# Fitting a nanobody to an acidic surface on a DUF7674 protein

This site on a DUF7674 domain-containing protein from Burkholderiales mixes acidic side chains with exposed aromatic and aliphatic ones, spread over helices and loops. A binder has to cover the greasy patches while giving polar partners to any charges it removes from water.

All structures and outcomes here are computed predictions, plausible but untested by experiment.

Target sequence: MDPVVALYQSVKEKFPALSVRADAFHKTRWEDMLDIGAEYAWFEALADALNDEMRRGIPYQTHKALFEYIAGAYTAGSTAVKQCIDVSFVENLFWQIPSERCAPYWKAVPSAIKELYLDFHHREP

Starting nanobody: QVQLVESGGGSVQAGGSLRLSCAASGQTSSIRYIGWFRQAPGKEREGVAALFVRIGIAYYADSVKGRFTVSLDNAKNTVYLQMNSLKPEDTALYYCAAILPPGSPNYKDDDWDYWGQGTQVTVSA

Modelled complex:
């Protein structure tokens, strides 16, 4: 099995409520344009769902287990898994989030996620 | 900022082939997607294909699957659309567009950051 597909399936199994929301963002983004597969591009939608949770004021503690799961998958993962988490998930994380809603998440996310974000964006969110 | 220049359009008989080019210049390292769009007379613009640039995964509209192929030449910062088995209904003005992070294409929203000027493809019966 493709390791990115395996990660996709495990996240949906372990975090079903957030994943349903990510599915909705993915469908809305692509539904009238292209038949785009979920696995790699879906992680952008997972970041969209988390960004929306931040905008709504949901505390980091609610999603701590997800962030730790993703960081662990990054650390232990194949080149394909690392690339997917880096490019698809982390690059889209924190997009257009007010500072007061972003700061608690930024302070608490695992260092692997912080480093990926800073390596690409060259600034804190 | 990114600049996009299309080339390779022209006239061909049904069953023929053309290759379109989308040459990107400027801050191309941050491009997330390159997309191909087309607009036929009297119709709305529609998505044809998209490339998730740094991951290298391409997506296609159902109407072109198996006939069109997207590829990337990193050395030239150029994305190609190879169009085979062309049909009269493929006649359109073809555009390339780019999205920079963070974001993703949305058919219903005008969130593609940069557009080329278009190249005409005409397929005669």
């Amino acid at each position: 099995m493709d390791p990115v597909v395996a990660l996709y399936q495990s996240v949906k199994e372990k975090f079903p409520a957030l994943s349903v929301r990510a599915d909705a963002f993915h469908k809305t983004r692509w539904e009238d344009m292209l038949d785009i597969g979920a696995e790699y591009a879906w992680f952008e939608a997972l970041a969209d769902a988390l960004n929306d949770e931040m905008r709504r004021g949901i505390p980091y503690q609610t999603h701590k287990a997800l962030f730790e799961y993703i960081a662990g998958a990054y650390t232990a993962g194949s080149t394909a898994v690392k690339q997917c988490i880096d490019v698809s998930f982390v690059e889209n994380l924190f997009w257009q989030i007010p500072s007061e809603r972003c700061a608690p998440y930024w302070k608490a996310v695992p260092s692997a996620i912080k480093e990926l974000y800073l390596d690409f964006h060259h600034r804190e969110p | 900022q990114v600049q996009l220049v299309e080339s390779g359009g022209g006239s061909v008989q049904a069953g023929g082939s053309l290759r379109l080019s989308c040459a990107a210049s400027g801050q191309t390292s941050s491009i997330r997607y390159i997309g191909w769009f087309r607009q036929a007379p009297g119709k709305e613009r529609e998505g044809v294909a998209a490339l998730f640039v740094r991951i290298g995964i391409a997506y296609y509209a159902d109407s072109v699957k198996g006939r069109f192929t997207v590829s990337l030449d990193n050395a030239k910062n150029t994305v190609y659309l190879q169009m085979n088995s062309l049909k009269p209904e493929d006649t359109a003005l073809y555009y390339c567009a780019a999205i920079l992070p963070p974001g993703s294409p949305n058919y219903k929203d005008d969130d593609w950051d940069y557009w080329g000027q278009g190249t005409q493809v005409t397929v005669s019966a």

Numbering runs sequentially along each chain and follows no antibody scheme. Mutations are always in the binder, whose binding loops are CDR1, CDR2 and CDR3. Each candidate is made from the running best and compared with it.

At the start, the binder's Arg32 in CDR1 forms salt bridges with target Glu44 and Glu91. CDR2 covers target Tyr40 and Val87, while CDR3 stretches from target Arg29 to Trp95 and Phe120.

## CDR3 along the target surface

The first candidate mutates Asn106 to Ser and comes out ahead in the prediction, becoming the running best. Either side chain only grazes target Thr28 and Arg29. The binder's Ser104 and Tyr107 gain hydrogen bonds to Arg29, however, so the benefit may lie in how the loop settles.

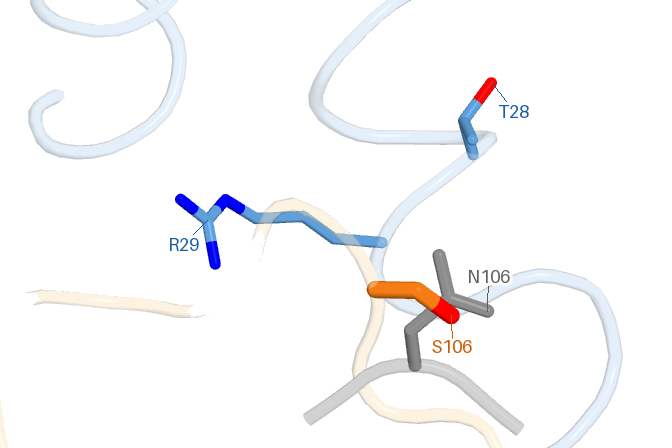
Asn106 to Ser beside target Thr28 and Arg29, with the old side chain gray, the new one orange and target residues blue. These views use one predicted model apiece and draw its polar contacts as dashes; the text goes by what most predictions agree on, which may be fewer bonds.

Pro102 to Phe is expected to give a weaker binder, so proline stays. The new ring keeps the contact with target Trp95 and adds Phe120 and His121, but binder Arg32 loses its hydrogen bond to target Ser88. Extra contact in one place can come at a cost elsewhere.

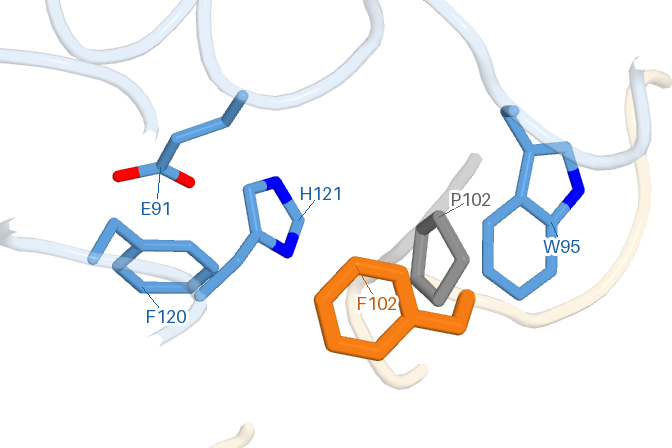
Pro102 to Phe, with target Trp95, Phe120 and His121.

Pro101 to Gly with Ser104 to Thr comes out behind in the prediction. Position 101 leaves target Phe120, and position 104 loses its backbone hydrogen bond to target Arg29. Either loss could matter, and neither mutation is kept.

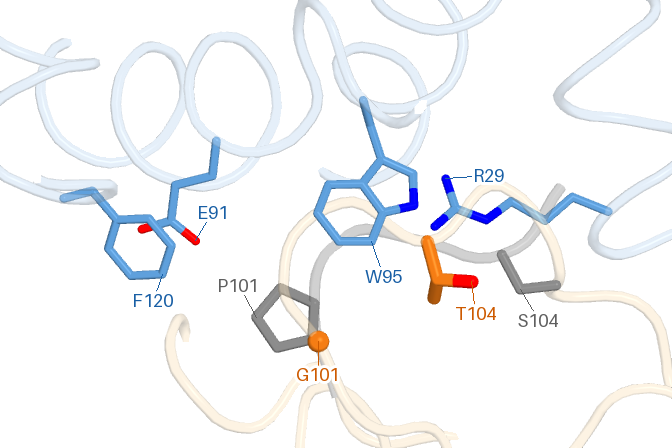
Pro101 to Gly and Ser104 to Thr, with target Arg29, Trp95 and Phe120.

## The acidic loop and the neighboring helices

With Arg54 to Lys and Tyr107 to Lys, the nanobody is expected to be a stronger binder, and both carry forward. Position 54 in CDR2 keeps its contacts, including a salt bridge to target Glu91. Position 107 trades tyrosine's hydrogen bonds to target Arg29 and Glu44 for a salt bridge to Asp32, while its backbone still holds Arg29. Placing a positive charge by this acidic loop plausibly helps, though the pair cannot be separated.

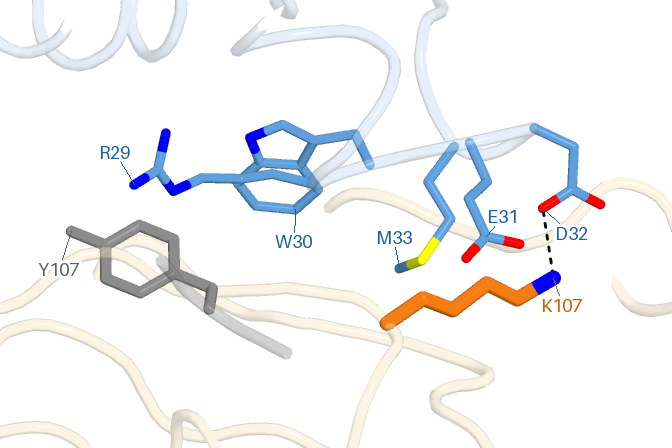
Tyr107 to Lys beside target Arg29 through Met33, with the old binder laid onto the new pose.

The next candidate combines Arg32 to Lys, Ile55 to Val, Ile57 to Val and Ser104 to Thr; it falls behind in the prediction and is dropped. Lys32 keeps the salt bridges but exchanges arginine's hydrogen bonds to the target backbone at Val87 and Ser88 for a bond to Asn92. The shorter valines still touch target Tyr40 but lose Gln83 and Gly37. Even conservative mutations change reach.

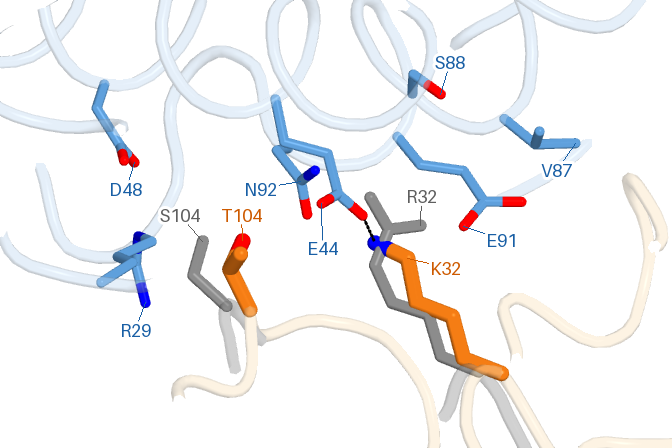
Arg32 to Lys and Ser104 to Thr, with target Arg29, Glu44, Glu91 and Asn92.

Ile55 to Val with Gly103 to Ala is expected to give a much weaker binder, leaving the running best unchanged. Val55 again misses target Gln83, and position 103 loses its backbone hydrogen bond to target Asn92. This candidate alone cannot apportion the cost.

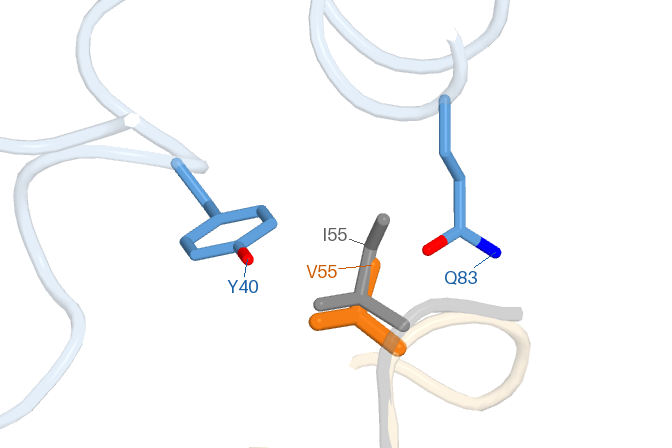
Ile55 to Val, with target Tyr40 and Gln83.

Gly103 to Ser with Ser104 to Asp lands far behind in the prediction and is discarded. The pose shifts: Ser103 meets target Phe120, Asp104 has no stable partner, and the hydrogen bonds these positions made to target Asn92 vanish. An added carboxylate may be unwelcome on so acidic a surface.

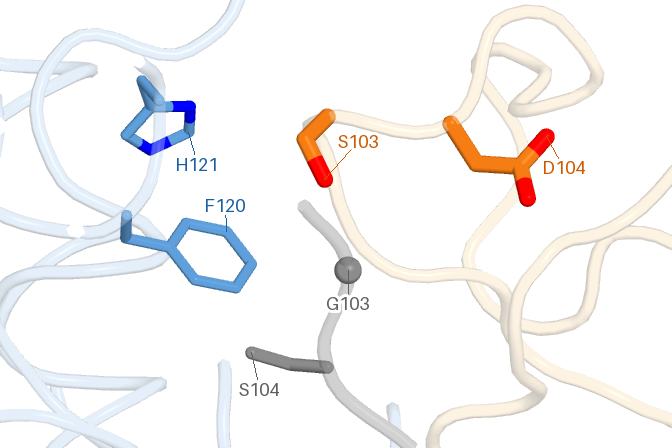
Gly103 to Ser and Ser104 to Asp, with target Phe120 and His121 and the old binder laid onto the new pose.

Mutating Ile99 to Val and Lys108 to Tyr puts the candidate ahead in the prediction, making it the running best. Position 99 has no lasting target contact in either form. Tyr108 rests against target Glu31 and hydrogen-bonds to it, where lysine only brushed it, and binder Lys107 gains a salt bridge to the same glutamate. A closer hold on this loop is a likely explanation, though Val99 could contribute indirectly.

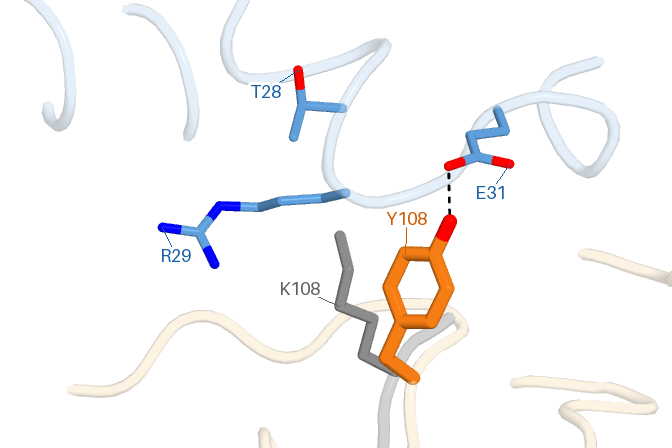
Lys108 to Tyr, with target Thr28, Arg29 and Glu31.

Arg32 to Lys with Lys107 to Glu yields what is expected to be a far weaker binder, and neither is retained. Glu107 keeps the backbone bond to target Arg29, but puts negative charge beside target Glu31 and Asp32 in place of salt bridges. Repulsion is a reasonable inference, although Lys32 also gives up arginine's bonds to the target backbone.

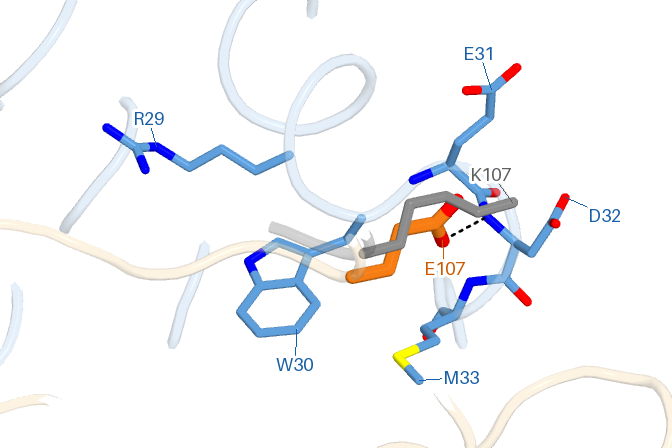
Lys107 to Glu, with target Arg29, Glu31 and Asp32.

## CDR2 packing and the middle of CDR3

Ile55 to Val, on its own, comes out far behind in the prediction, so isoleucine stays. Isoleucine spans target Tyr40, Gln83 and Val87, whereas valine reaches only Tyr40. In this version of the nanobody, one extra carbon appears to matter for seating CDR2.

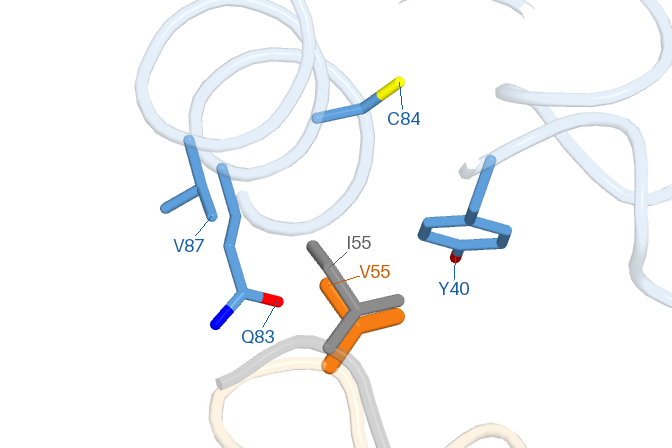
Ile55 to Val, with target Tyr40, Gln83 and Val87.

A candidate carrying Ile57 to Val, Pro101 to Gly, Gly103 to Ala and Ser104 to Thr is expected to be a stronger binder, and becomes the running best. Position 57 moves from target Gly37 and Tyr40 to Ala38 and Ala41. Gly101 largely releases target Phe120, which binder Pro102 picks up. Ala103 gives up a backbone bond to target Asn92 and leans on Trp95, while Thr104 hydrogen-bonds to target Arg29 and sits against Glu44 and Asn92. Each mutation has appeared in a losing candidate, which suggests that their value depends on the surrounding sequence.

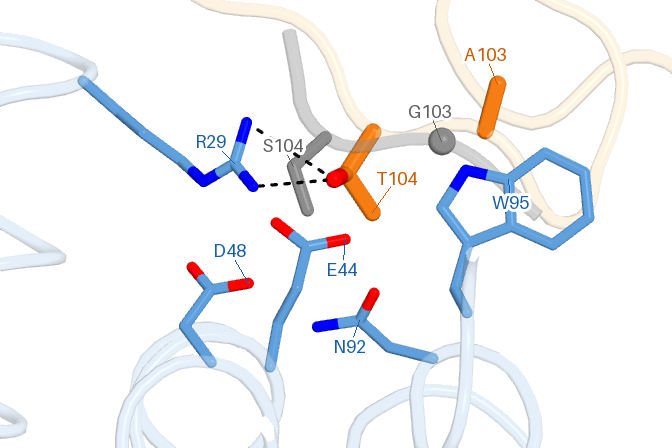
Gly103 to Ala and Ser104 to Thr, with target Arg29, Glu44, Asn92 and Trp95.

## Around the target's Trp30

Tyr59 to Arg with Ser106 to Gly finishes behind in the prediction and is set aside. Arg59 preserves the hydrogen bond to target His26 and contact with Trp30 and Met33, but loses Leu34. Gly106 only skims target Arg29, where serine lay against it. Looser packing at either position could explain the result.

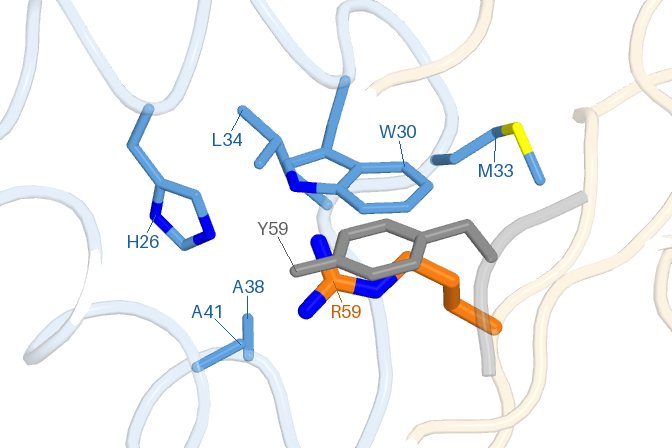
Tyr59 to Arg, with target His26, Trp30, Met33 and Leu34.

Together, Ala50 to Val, Val57 to Ile, Ser106 to Val and Lys107 to Tyr are expected to make a much weaker binder, and none is kept. Val50 adds contact with target Met33, Ile57 returns to target Gly37 and Tyr40, and Val106 loosens from target Arg29. Tyr107 loses the backbone bond to Arg29 and the salt bridges to target Glu31 and Asp32, a plausible but unisolated cause.

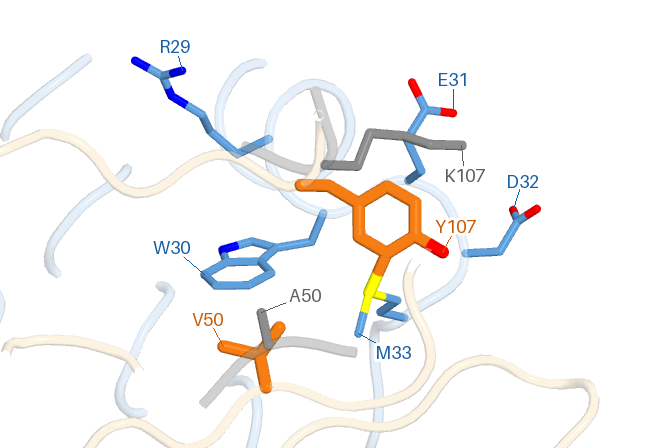
Lys107 to Tyr and Ala50 to Val, with target Arg29 through Met33.

## The helical face and the interface margins

Phe52 to Asp with Val57 to Pro falls far behind in the prediction and is dropped. The phenyl ring covers target Ala41, Val87 and Ser88; aspartate abandons them and brings its charge close to target Glu44. Pro57 shifts from target Ala38 and Ala41 to Tyr40. Lost packing and repulsion probably act together.

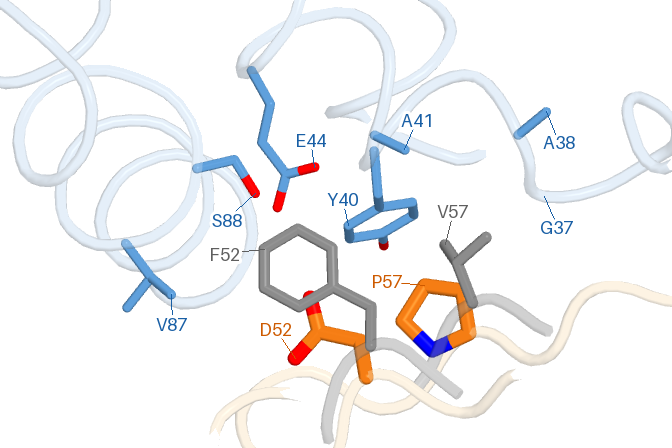
Phe52 to Asp and Val57 to Pro, with target Tyr40, Ala41, Glu44 and Val87.

Ile55 to Gly with Thr104 to Asn comes out about level in the prediction, so the running best stands. Asn104 keeps the backbone bond to target Arg29 and hydrogen-bonds to Asn92. Gly55 surrenders nearly all of isoleucine's contact, while binder Phe52 now reaches target Tyr40. That may compensate, but the contacts do not fully explain why glycine is tolerated when valine was so costly earlier.

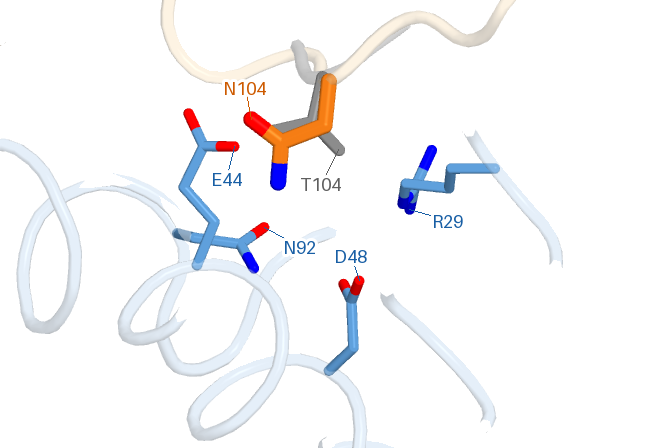
Thr104 to Asn, with target Arg29, Glu44 and Asn92.

With Ile55 to Val and Thr104 to Val, predicted binding is about unchanged, and the running best stays. Val55 loses target Gln83 but holds Tyr40 and Val87. Val104 keeps threonine's packing and its backbone bond to target Arg29, suggesting that the hydroxyl is dispensable here.

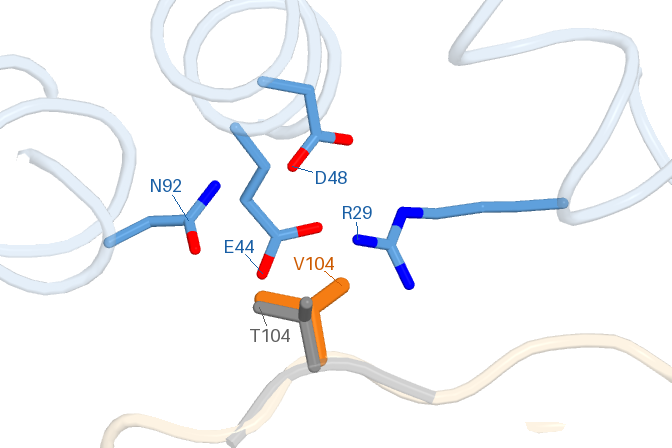
Thr104 to Val, with target Arg29, Glu44 and Asn92.

Trp112 to Leu is expected to give a far weaker binder, so tryptophan remains. This CDR3 residue only grazes target Trp30, as leucine does Arg29, so its direct contacts do not explain the loss. The pose shifts, however, and binder Val57 and Tyr59 lose contacts. The large ring may support the nanobody's own binding shape.

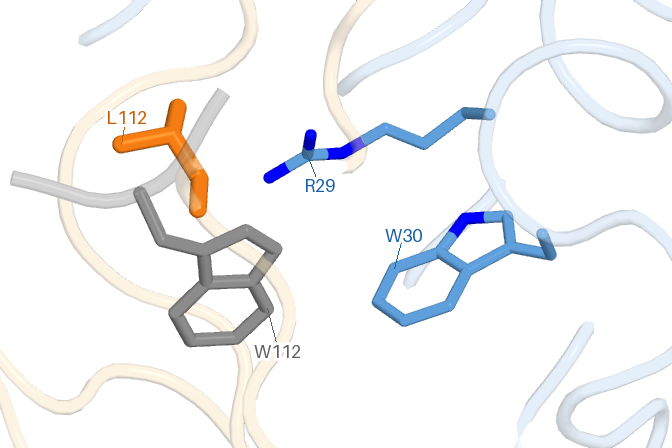
Trp112 to Leu, with target Arg29 and Trp30.

Arg32 to Gly, Phe52 to Ile, Val57 to Ile and Tyr59 to Asp together come out far behind in the prediction and are discarded. No reliable binding arrangement emerges, so new contacts cannot be described. Removing the arginine that bridges target Glu44 and Glu91, along with two aromatic rings, while adding an acid, probably undermines the interface broadly.

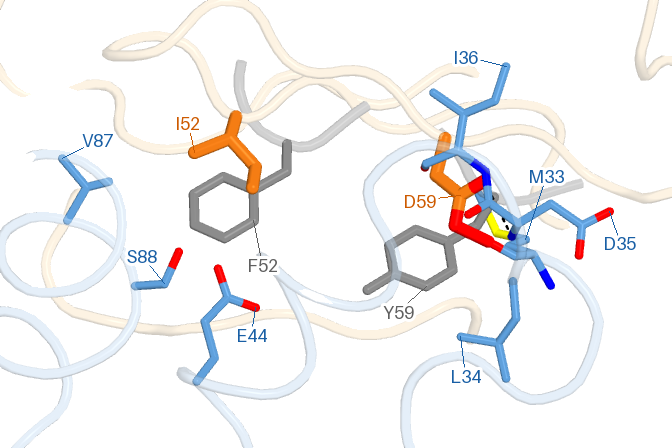
Tyr59 to Asp and Phe52 to Ile, with target Met33, Leu34, Glu44 and Val87.

## The interface as a whole

The overall best design comes out far ahead of the start in the prediction. It carries Arg54 to Lys, Ile57 to Val, Ile99 to Val, Pro101 to Gly, Gly103 to Ala, Ser104 to Thr, Asn106 to Ser, Tyr107 to Lys and Lys108 to Tyr, and its interface is modelled with confidence.

Final sequence: QVQLVESGGGSVQAGGSLRLSCAASGQTSSIRYIGWFRQAPGKEREGVAALFVKIGVAYYADSVKGRFTVSLDNAKNTVYLQMNSLKPEDTALYYCAAVLGPATPSKYDDDWDYWGQGTQVTVSA

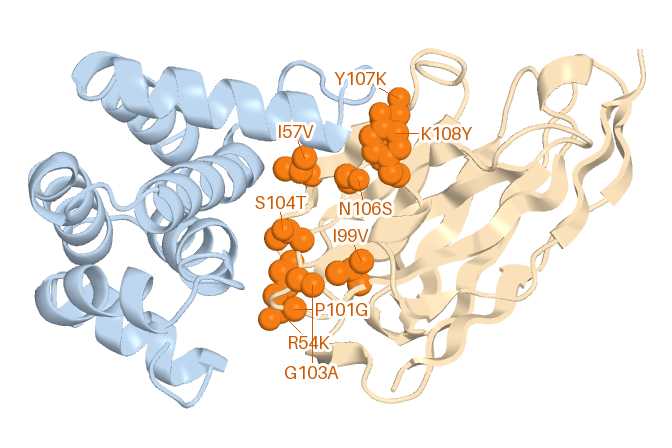
The whole final complex, with the target pale blue, the binder pale orange and side chains that differ from the start as orange spheres.

The predictions favor positive charge facing the target's acids: binder Arg32 at Glu44 and Glu91, Lys54 at Glu91, Lys65 at Asp35, and Lys107 at Glu31 and Asp32, with Tyr108 hydrogen-bonding alongside. They also favor aromatic cover, from binder Phe52 over target Ala41 and Val87, and from binder Tyr33 and Tyr59 around target Trp30.

In CDR3, they favor Pro102 and a small residue at 103 against target Trp95, a compact, uncharged residue at 104 whose backbone reaches target Arg29, serine at 106, and the bulky Trp112. Isoleucine is the safest choice at binder position 55, though its importance varies with context.

Most of these preferences are inferred from combined mutations. Within that limit, the predictions argue against adding acids at binder positions 52, 59, 104 or 107, replacing Arg32, or trimming a large residue simply because it makes little contact with the target.